The target was copper resistance protein C, a bacterial copper-binding protein. The site lay mostly on its loops, which were rich in methionine, proline and alanine and offered a largely nonpolar surface to the binder, a nanobody.

Target sequence: MSYIKTAVALSVGLLFSGLAQAHPKLLSSTPAEGAEGAAPAKIELHFSENLMTKFSGAKLLMTEMPGMSAHSPMPMPAKVSGSDDPKTMVISPNAPLAAGTYQVQWRAVSSDTHPITGNVTFKVK

Starting nanobody: QVQLQESGGGLVQPGGSLRLSCAASGSISIFLGVGWYRQPPGKQREWVATIFLDDSIYYADSVKGRFAISRDNAKNTVYLQMNDLKPEDTAVYYCNAKSASGSSWGQGTQVTVSS

Predicted structure:
């Protein structure tokens, strides 16, 4: 009777499970999706994985303003940076945001080098 | 309170040029962004170009390489140089100045590109 054969099978199964979870996901943001409030000085995106800052980034777009919807999104000047937390991307507008609706279009790259994209929408009142 | 007055529109042939001006009744250096929108016949108003408080400049994809926005703070004026004009550039062009609480709009100037 050999107990060794059963232990080997379980070890192999656990190794393959780890590979399926390597790419980054957006876990939360400030402002949150759909939030309405004062103009943020910084926008923070919190991811599930450490980001490769050199290959990760975002755009900040104004998509509506009071009394008019923009037909094409208008880019906003902003700096994209990392933080002390390597899972966090920071978007800092170069000037206070006017009242309107904004979309952050982000790209996140982790150690697997596969880019994942998404967006967050919030409103400044 | 700031009033905006556009000028420089008109009729021009395809491939031609026009320079639009937007004169402000007060300082334009305090706005978060100053720029141009246009409304083509039968369509919604659409963004064209903006110069921001930090002097960064952005264009709609449809006008990149053909239009140039500039600002003269001493004259309280924003310009839109429009080159290589196409029939699809036909629209009423509006000046817009953004502040924290909203926007100021001009009354518009007609640009017609027709052979």
């Amino acid at each position: 009777m050999s107990y060794i054969k059963t232990a080997v099978a379980l070890s192999v199964g656990l190794l393959f499970s780890g590979l399926a979870q390597a790419h980054p996901k957006l876990l939360s943001s400030t402002p949150a999706e759909g939030a309405e409030g004062a103009a943020p000085a910084k926008i923070e995106l919190h991811f599930s994985e450490n980001l490769m800052t050199k290959f990760s980034g975002a755009k900040l777009l104004m998509t509506e303003m009071p009394g008019m919807s923009a037909h094409s999104p208008m880019p906003m000047p902003a700096k994209v940076s990392g933080s002390d937390d390597p899972k966090t991307m920071v978007i800092s507008p170069n000037a206070p945001l006017a009242a309107g609706t904004y979309q952050v279009q982000w790209r996140a790259v982790s150690s697997d080098t596969h880019p994942i994209t998404g967006n967050v929408t919030f409103k400044v009142k | 309170q700031v009033q905006l007055q556009e000028s420089g529109g008109g009729l021009v042939q395809p491939g031609g040029s026009l320079r639009l001006s937007c004169a402000a009744s007060g300082s334009i250096s305090i706005f978060l962004g100053v720029g141009w929108y246009r409304q083509p016949p039968g369509k919604q108003r659409e963004w064209v170009a903006t110069i921001f408080l930090d002097d960064s400049i952005y264009y709609a994809d449809s006008v990149k390489g053909r239009f140039a926005i500039s600002r003269d703070n001493a004259k309280n004026t924003v310009y839109l140089q429009m080159n290589d004009l196409k029939p699809e550039d036909t629209a009423v062009y509006y000046c817009n100045a953004k502040s924290a609480s909203g926007s100021s709009w001009g009354q518009g100037t007609q640009v017609t590109v027709s052979s």

All structures and changes in binding were computed, not measured. Residues are numbered sequentially along each chain, without an antibody numbering scheme. Every mutation was made in the nanobody, starting from the best design so far, called the incumbent.

## Variant 1

Tyr58 to Val was paired with Asn96 to Phe. Tyr58, in CDR2, had rested on target Pro75 and Pro77, while Asn96, in CDR3, grazed target Met65. Predicted binding worsened sharply. No reliable complex emerged, so there were no contacts to explain why.

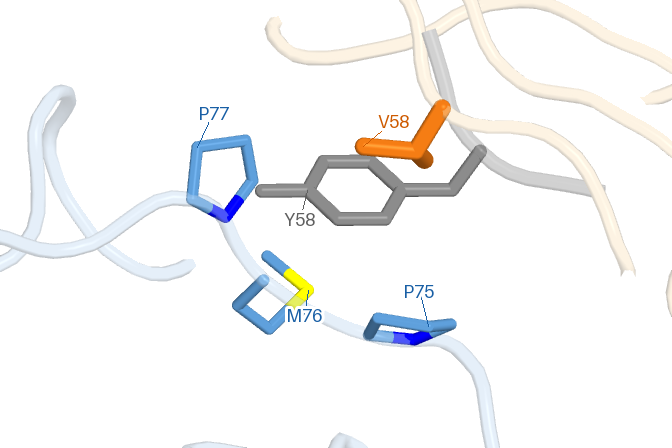
Tyr58 to Val beside target Pro75, Met76 and Pro77, with the old side chain gray, the new one orange and the target blue. These views use one predicted model apiece and draw its polar contacts as dashes; a bond that most other predictions lack is treated as absent in the text.

## Variant 2

The mutations were Leu32 to Val, in CDR1, and Tyr58 to Gly. Leu32 had lain against target Pro96 and Ala98, and Tyr58 against Pro75 and Pro77. The modelled grip was looser. Val32 only brushed its partners, Gly58 made no lasting contact, and binder Asp54 left target Pro77. Shortening both side chains probably buried less nonpolar surface.

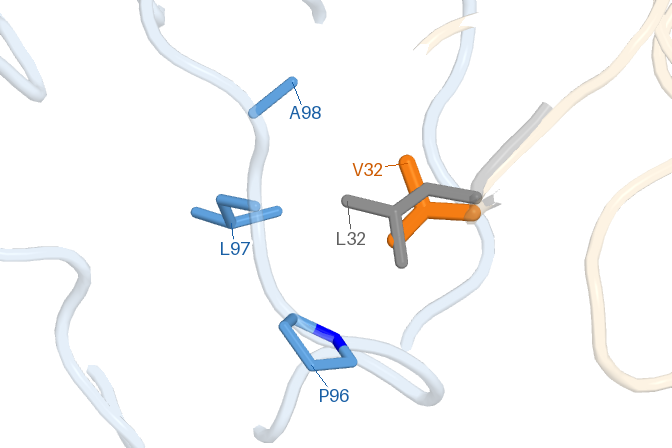
Leu32 to Val near target Pro96, Leu97 and Ala98.

## Variant 3

Phe52 to Tyr came with Ser99 to Tyr. Phe52, in CDR2, had covered target Met74, Met76 and Pro77; Ser99, in CDR3, skimmed target Ala98. The pair appeared to compromise predicted binding severely, leaving no dependable pose. A hydroxyl at 52 may have been costly to bury, though its effect was not isolated.

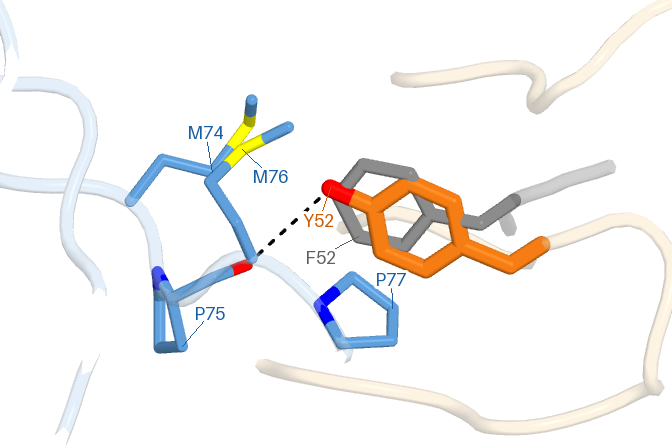
Phe52 to Tyr with target Met74 through Pro77.

## Variant 4

CDR3 received Asn96 to Trp and Ala100 to Tyr. Asn96 had grazed target Met65, and Ala100 shared a backbone hydrogen bond with target Ala99. The mutations were predicted to disfavor complex formation. Trp96 reached target Met65 and Met74, while Tyr100 met Pro96 and Ala98 and hydrogen-bonded to the Pro96 backbone. Binder Leu32 lost those same two partners and Leu53 lost target Ala95, suggesting that new contacts displaced existing ones.

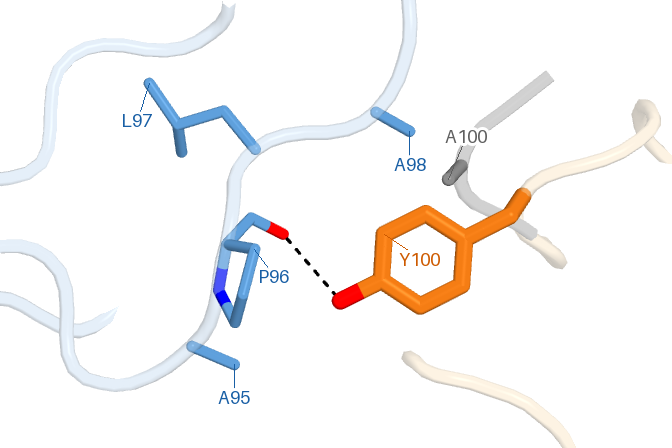
Ala100 to Tyr with target Ala95 through Ala98.

## Variant 5

This variant combined Phe52 to Tyr, Tyr58 to Trp and Ser99 to Ile. The original aromatics had together covered target Met74 through Pro77, and Ser99 skimmed target Ala98. The prediction was strongly unfavorable, with no credible pose. Tyr52 was again a suspect, but again had company.

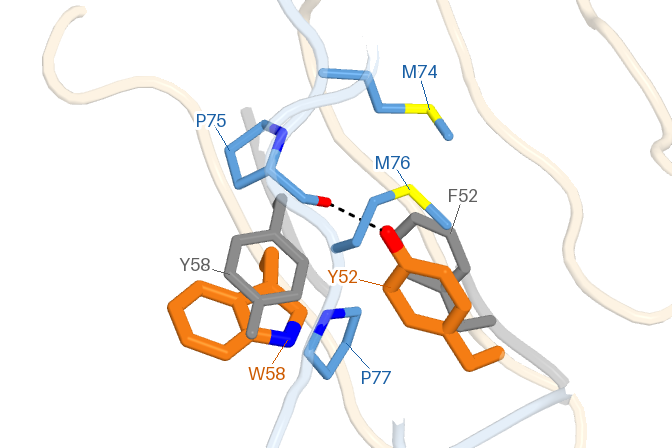
Phe52 to Tyr and Tyr58 to Trp with target Met74 through Pro77.

## Variant 6

Leu32 to Tyr accompanied Ser101 to Ile. Leu32 had sat on target Pro96 and Ala98, and Ser101, in CDR3, just reached target Ala99. Computed binding decreased greatly. The model settled on no convincing complex, leaving the cause open.

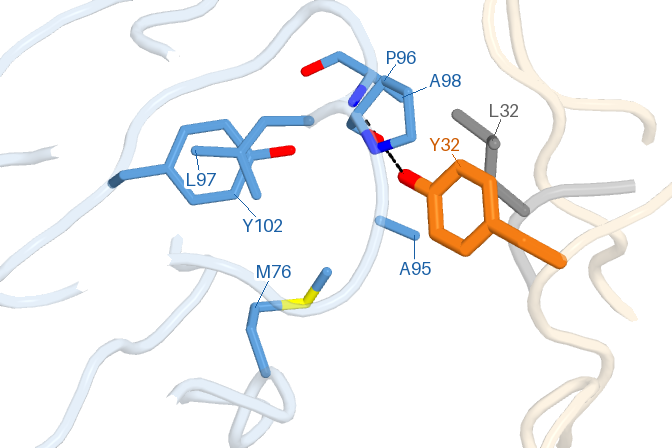
Leu32 to Tyr with target Met76, Ala95 through Ala98, and Tyr102.

## Variant 7

The mutations were Leu32 to Ile, Ser56 to Arg and Asn96 to Arg. Leu32 had rested on target Pro96 and Ala98; Ser56, in CDR2, brushed Pro77, and Asn96 brushed Met65. The predicted verdict was much worse binding. No reliable pose remained, perhaps because the arginines brought charge against nonpolar surface.

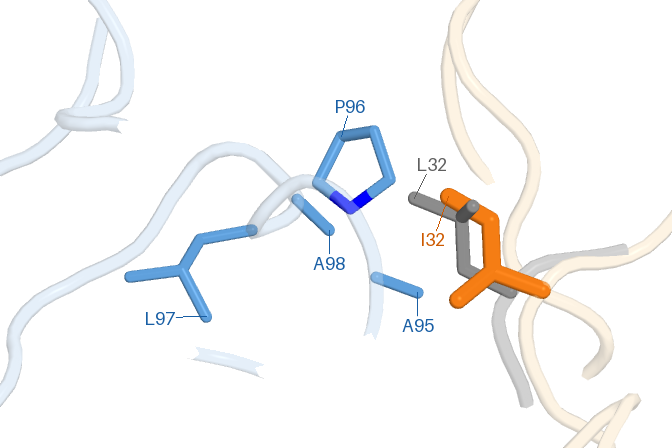
Leu32 to Ile, overlaid on the incumbent's pose, with target Ala95 through Ala98.

## Variant 8

Tyr58 to Val was combined with Ala100 to Arg. Tyr58 had lain on target Pro75 and Pro77, and Ala100 was backbone-bonded to target Ala99. The modelled grip tightened, and this variant became the incumbent.

Val58 sat on target Met74 and Pro75, and Arg100 kept the backbone bond while leaning on Pro96. Binder Trp47 gained target His71, although Asp54 lost its packing on Pro77 and Asn94. Valine and arginine's aliphatic stem plausibly suited these nonpolar partners. In hindsight, Phe96 was the likelier problem in variant 1.

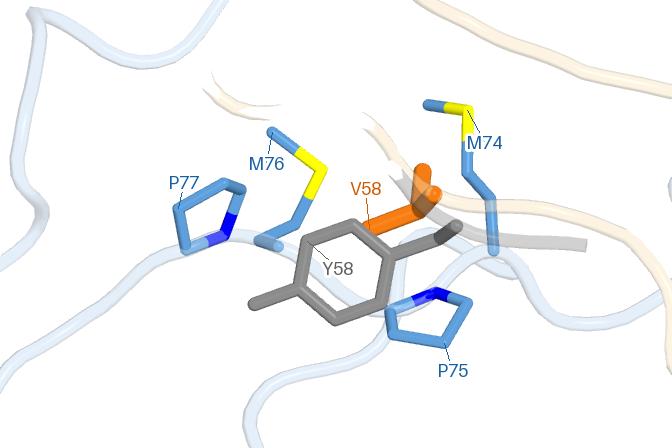
Tyr58 to Val with target Met74 through Pro77.

## Variant 9

Thr50 to Ser, in CDR2, joined Ser99 to Glu and Arg100 to Tyr. Thr50 had contacted target Met74, Ser99 skimmed Ala98 and Ala99, and Arg100 lay on Pro96 while backbone-bonded to Ala99. The set appeared to weaken predicted binding. Ser50 only grazed Met74, Glu99 only grazed Ala98, and Tyr100 kept the bond but lost Pro96. Thinner packing may have contributed.

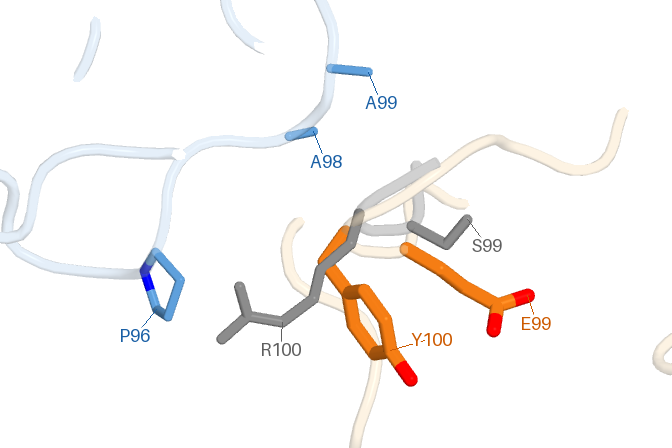
Arg100 to Tyr and Ser99 to Glu near target Pro96, Ala98 and Ala99.

## Variant 10

Ser56 to Asp came with Ser103 to Pro, in CDR3. In the incumbent, Ser56 rested on target Pro77 and Ser103 brushed target Met65. The pair was predicted to favor complex formation and was carried forward.

Asp56 kept Pro77 and hydrogen-bonded to target Asn94, while binder Asp54 traded its own bond to Asn94 for packing. Pro103 settled against target Met65 and Pro66, and binder Val58 reached target Pro77. The backbone bond to target Ala99 passed to Ser99 from Arg100, which also lost its packing on Pro96. A carboxylate suits an asparagine amide, and proline adds nonpolar surface while stiffening a loop, so either mutation could have helped.

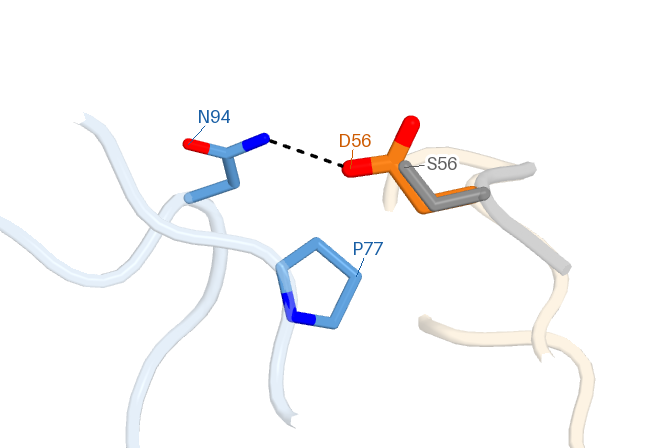
Ser56 to Asp with target Pro77 and Asn94.

## Variant 11

Leu53 to Val and Asp54 to Thr, both in CDR2, accompanied Ser101 to Arg. Leu53 by now had no lasting contact, Asp54 lay against target Asn94, and Ser101 grazed target Ala99. The prediction was favorable, making this the incumbent.

Thr54 rested on target Ala95, which Val53 brushed, while Arg101 merely grazed Ala99. With Asp56 bonding to Asn94, a neutral, partly nonpolar residue at 54 may have fitted better than a second acid, although the three mutations were not separated.

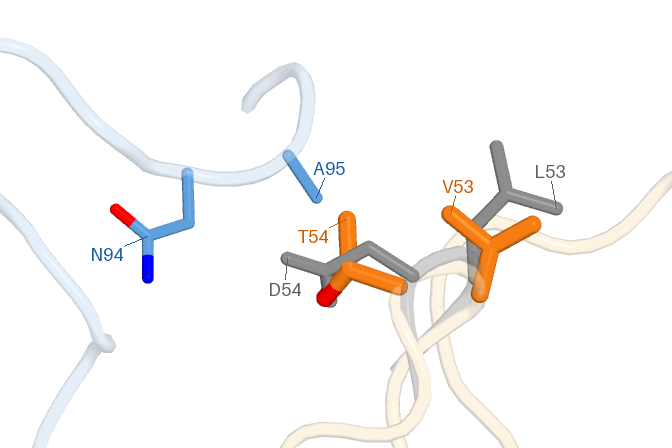
Asp54 to Thr and Leu53 to Val near target Asn94 and Ala95.

## Variant 12

Leu32 to Phe was paired with Ser99 to Met. Leu32 had covered target Pro96 and Ala98, and Ser99 held the backbone bond to Ala99. Computed binding showed little change, so the incumbent stayed. Phe32 added target Leu97, binder Phe52 gained Ala95, and the bond moved to Arg100. Binder Lys98 lost target Met62 and Trp47 lost its backbone bond to Ser72, perhaps offsetting the gains.

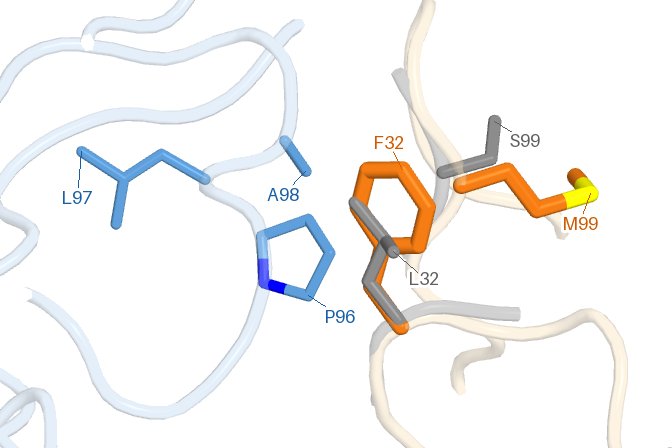
Leu32 to Phe and Ser99 to Met with target Pro96, Leu97 and Ala98.

## Variant 13

The mutations were Thr54 to Ser, Lys98 to Val and Ser99 to Gln. Thr54 had touched target Ala95, Lys98 in CDR3 lay along Met62 and Met74, and Ser99 bonded to Ala99. Predicted binding held steady. Ser54 moved to target Asn94, Val98 and Gln99 only skimmed Ala98, and Arg100 took over the backbone bond. The lysine's methionine contacts seemed dispensable.

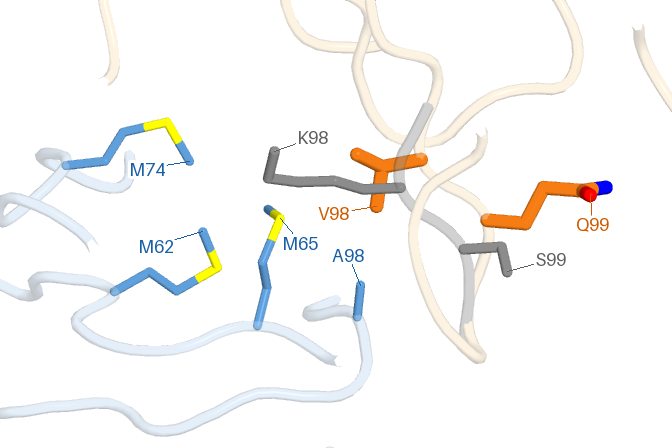
Lys98 to Val and Ser99 to Gln with target Met62, Met65, Met74 and Ala98.

## Variant 14

Phe52 to Val came with Val53 to Phe. Phe52 had spanned target Met74, Met76 and Pro77, while Val53 brushed Ala95. The modelled grip was far looser. Val52 kept only Pro77, Phe53 lay on Ala95 and Pro96, and the nanobody shifted. Despite new hydrogen bonds to the target backbone, binder Tyr37 lost target Met65 and Met68, and Leu32 lost Pro96. A ring at 53 apparently could not replace one at 52.

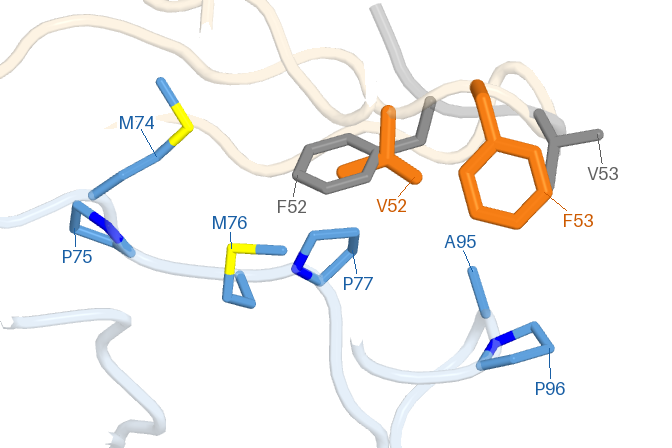
Phe52 to Val and Val53 to Phe with target Met74 through Pro77, Ala95 and Pro96.

## Variant 15

Ser99 to Arg accompanied Arg100 to Glu. Ser99 had bonded to target Ala99, and Arg100 grazed Ala39, Pro96 and Ala99. The pair appeared neutral in the prediction. Glu100 took the backbone bond, Arg99 skimmed Ala98 and Ala99, and binder Trp47 lost its bond to target Ser72. Charge at 100 probably mattered little beside these uncharged partners.

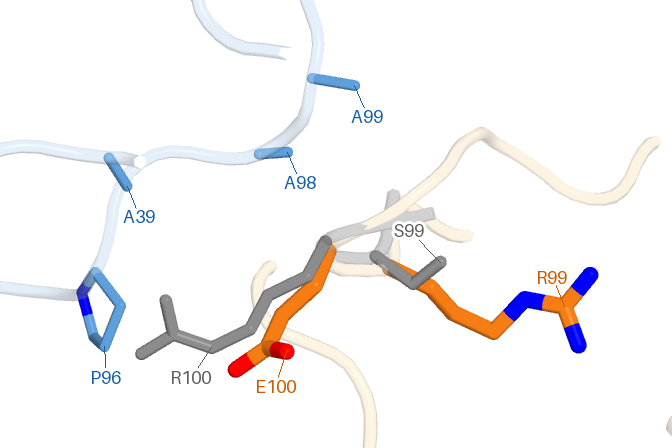
Arg100 to Glu and Ser99 to Arg near target Ala39, Pro96, Ala98 and Ala99.

## Variant 16

This variant carried Leu32 to Tyr, Asp56 to Asn and Asn96 to Ser. Leu32 had covered target Pro96 and Ala98, Asp56 touched Pro77 and bonded to Asn94, and Asn96 grazed Met65. The set was predicted to disfavor complex formation.

Tyr32 added target Leu97 and Ser96 still grazed Met65, but Asn56 lost the hydrogen bond. Binder Val58 also left target Pro77, and Trp47, Lys98 and Arg100 changed as in variant 12. Since that variant held steady, the losses around 56 and 58 were a plausible cause.

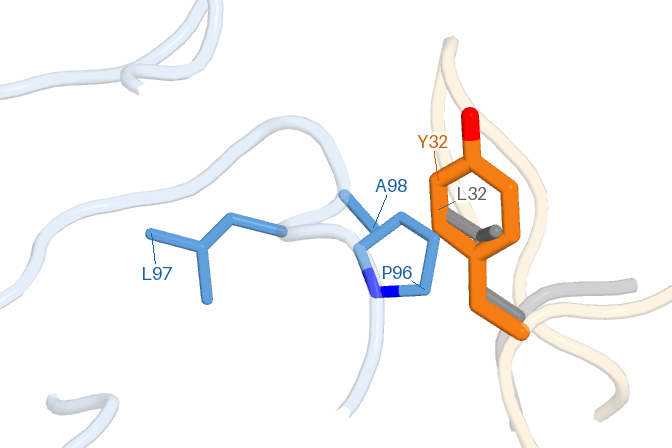
Leu32 to Tyr with target Pro96, Leu97 and Ala98.

## Variant 17

Ser99 to Gly was paired with Arg101 to Tyr. Ser99 had bonded to target Ala99, which Arg101 brushed. The predicted effect was negligible. Gly99 skimmed target Ala98, Tyr101 grazed Pro66, Ala99 and Lys125, and Arg100 assumed the backbone bond. Both side chains seemed peripheral.

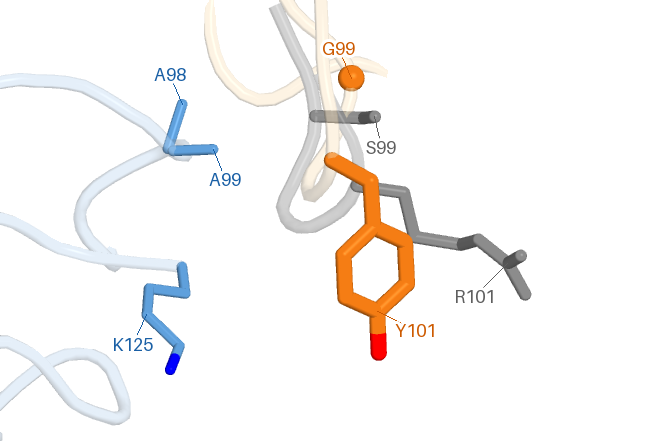
Ser99 to Gly and Arg101 to Tyr near target Ala98, Ala99 and Lys125.

## Variant 18

Lys98 to Phe joined Ser99 to Gly. Lys98 had lain along target Met62 and Met74, and Ser99 bonded to Ala99. Computed binding was essentially unchanged. Phe98 met target Met65 and Met74, but binder Trp105 and Phe52 respectively lost them, Val58 left Pro77, and Gly99 lacked the backbone bond. The ring seemed mainly to redistribute packing.

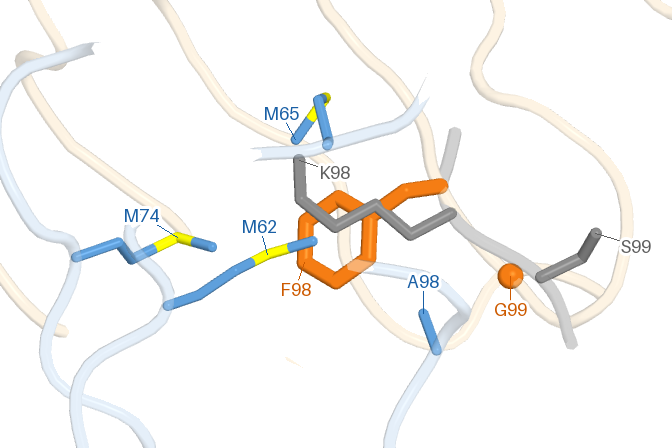
Lys98 to Phe and Ser99 to Gly with target Met62, Met65, Met74 and Ala98.

## Variant 19

Thr50 to Ala came with Ser99 to Leu. Thr50 had contacted target Met74, and Ser99 bonded to Ala99. Predicted binding stayed level. Ala50 only brushed Met74, Leu99 skimmed Ala98 and Ala99, and binder Lys98 lost target Met62. Binder Trp47 exchanged its backbone bond to target Ser72 for other hydrogen bonds and packing there, possibly compensating.

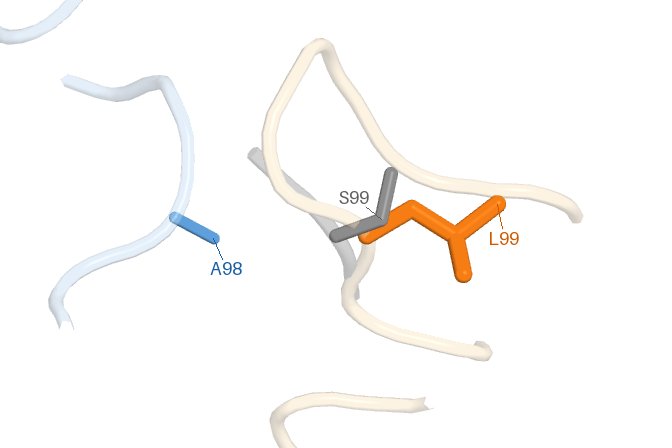
Ser99 to Leu beside target Ala98.

## The best design and the target's preferences

Variant 11 was the best overall, predicted to bind far better than the start. It carried Leu53 to Val, Asp54 to Thr, Ser56 to Asp, Tyr58 to Val, Ala100 to Arg, Ser101 to Arg and Ser103 to Pro.

Final nanobody: QVQLQESGGGLVQPGGSLRLSCAASGSISIFLGVGWYRQPPGKQREWVATIFVTDDIVYADSVKGRFAISRDNAKNTVYLQMNDLKPEDTAVYYCNAKSRRGPSWGQGTQVTVSS

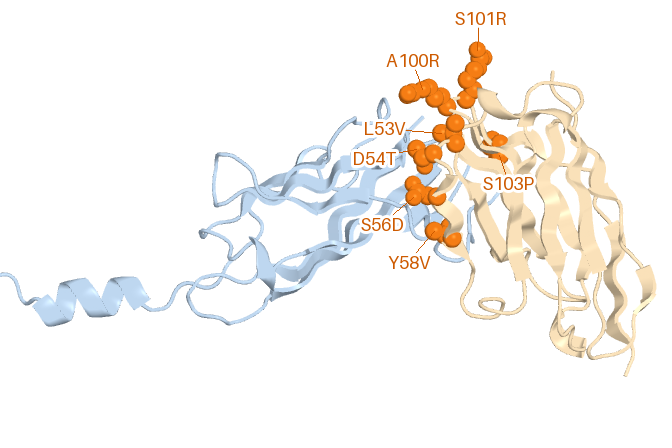
The final complex, with the target pale blue, the nanobody pale orange and the side chains that differ from the start as orange spheres.

The predictions favored broad nonpolar coverage of the target's methionines and prolines. The nanobody's framework, never mutated, supplied much of it: Tyr37, Arg45 and Trp105 gathered around target Met68, and Trp47 lay on His71, Met74 and Pro75. In CDR2, the favored residues were Phe52 over target Met74, Met76 and Pro77, a compact Val58 on Pro75 and Pro77, a small neutral residue at 54, and Asp56 bonding to Asn94. Binder position 32 suited leucine or phenylalanine against target Pro96 and Ala98, and Pro103 fitted against Met65 and Pro66. Binder positions 98 to 101 accepted varied side chains, usually with a backbone bond to target Ala99.

The predictions argued against replacing binder Phe52 or Asn96, putting tyrosine at 32 or 100, or shrinking 32 while stripping 58 to glycine, though all these came with other mutations. Large rings that merely took contacts from their neighbors brought no predicted gain.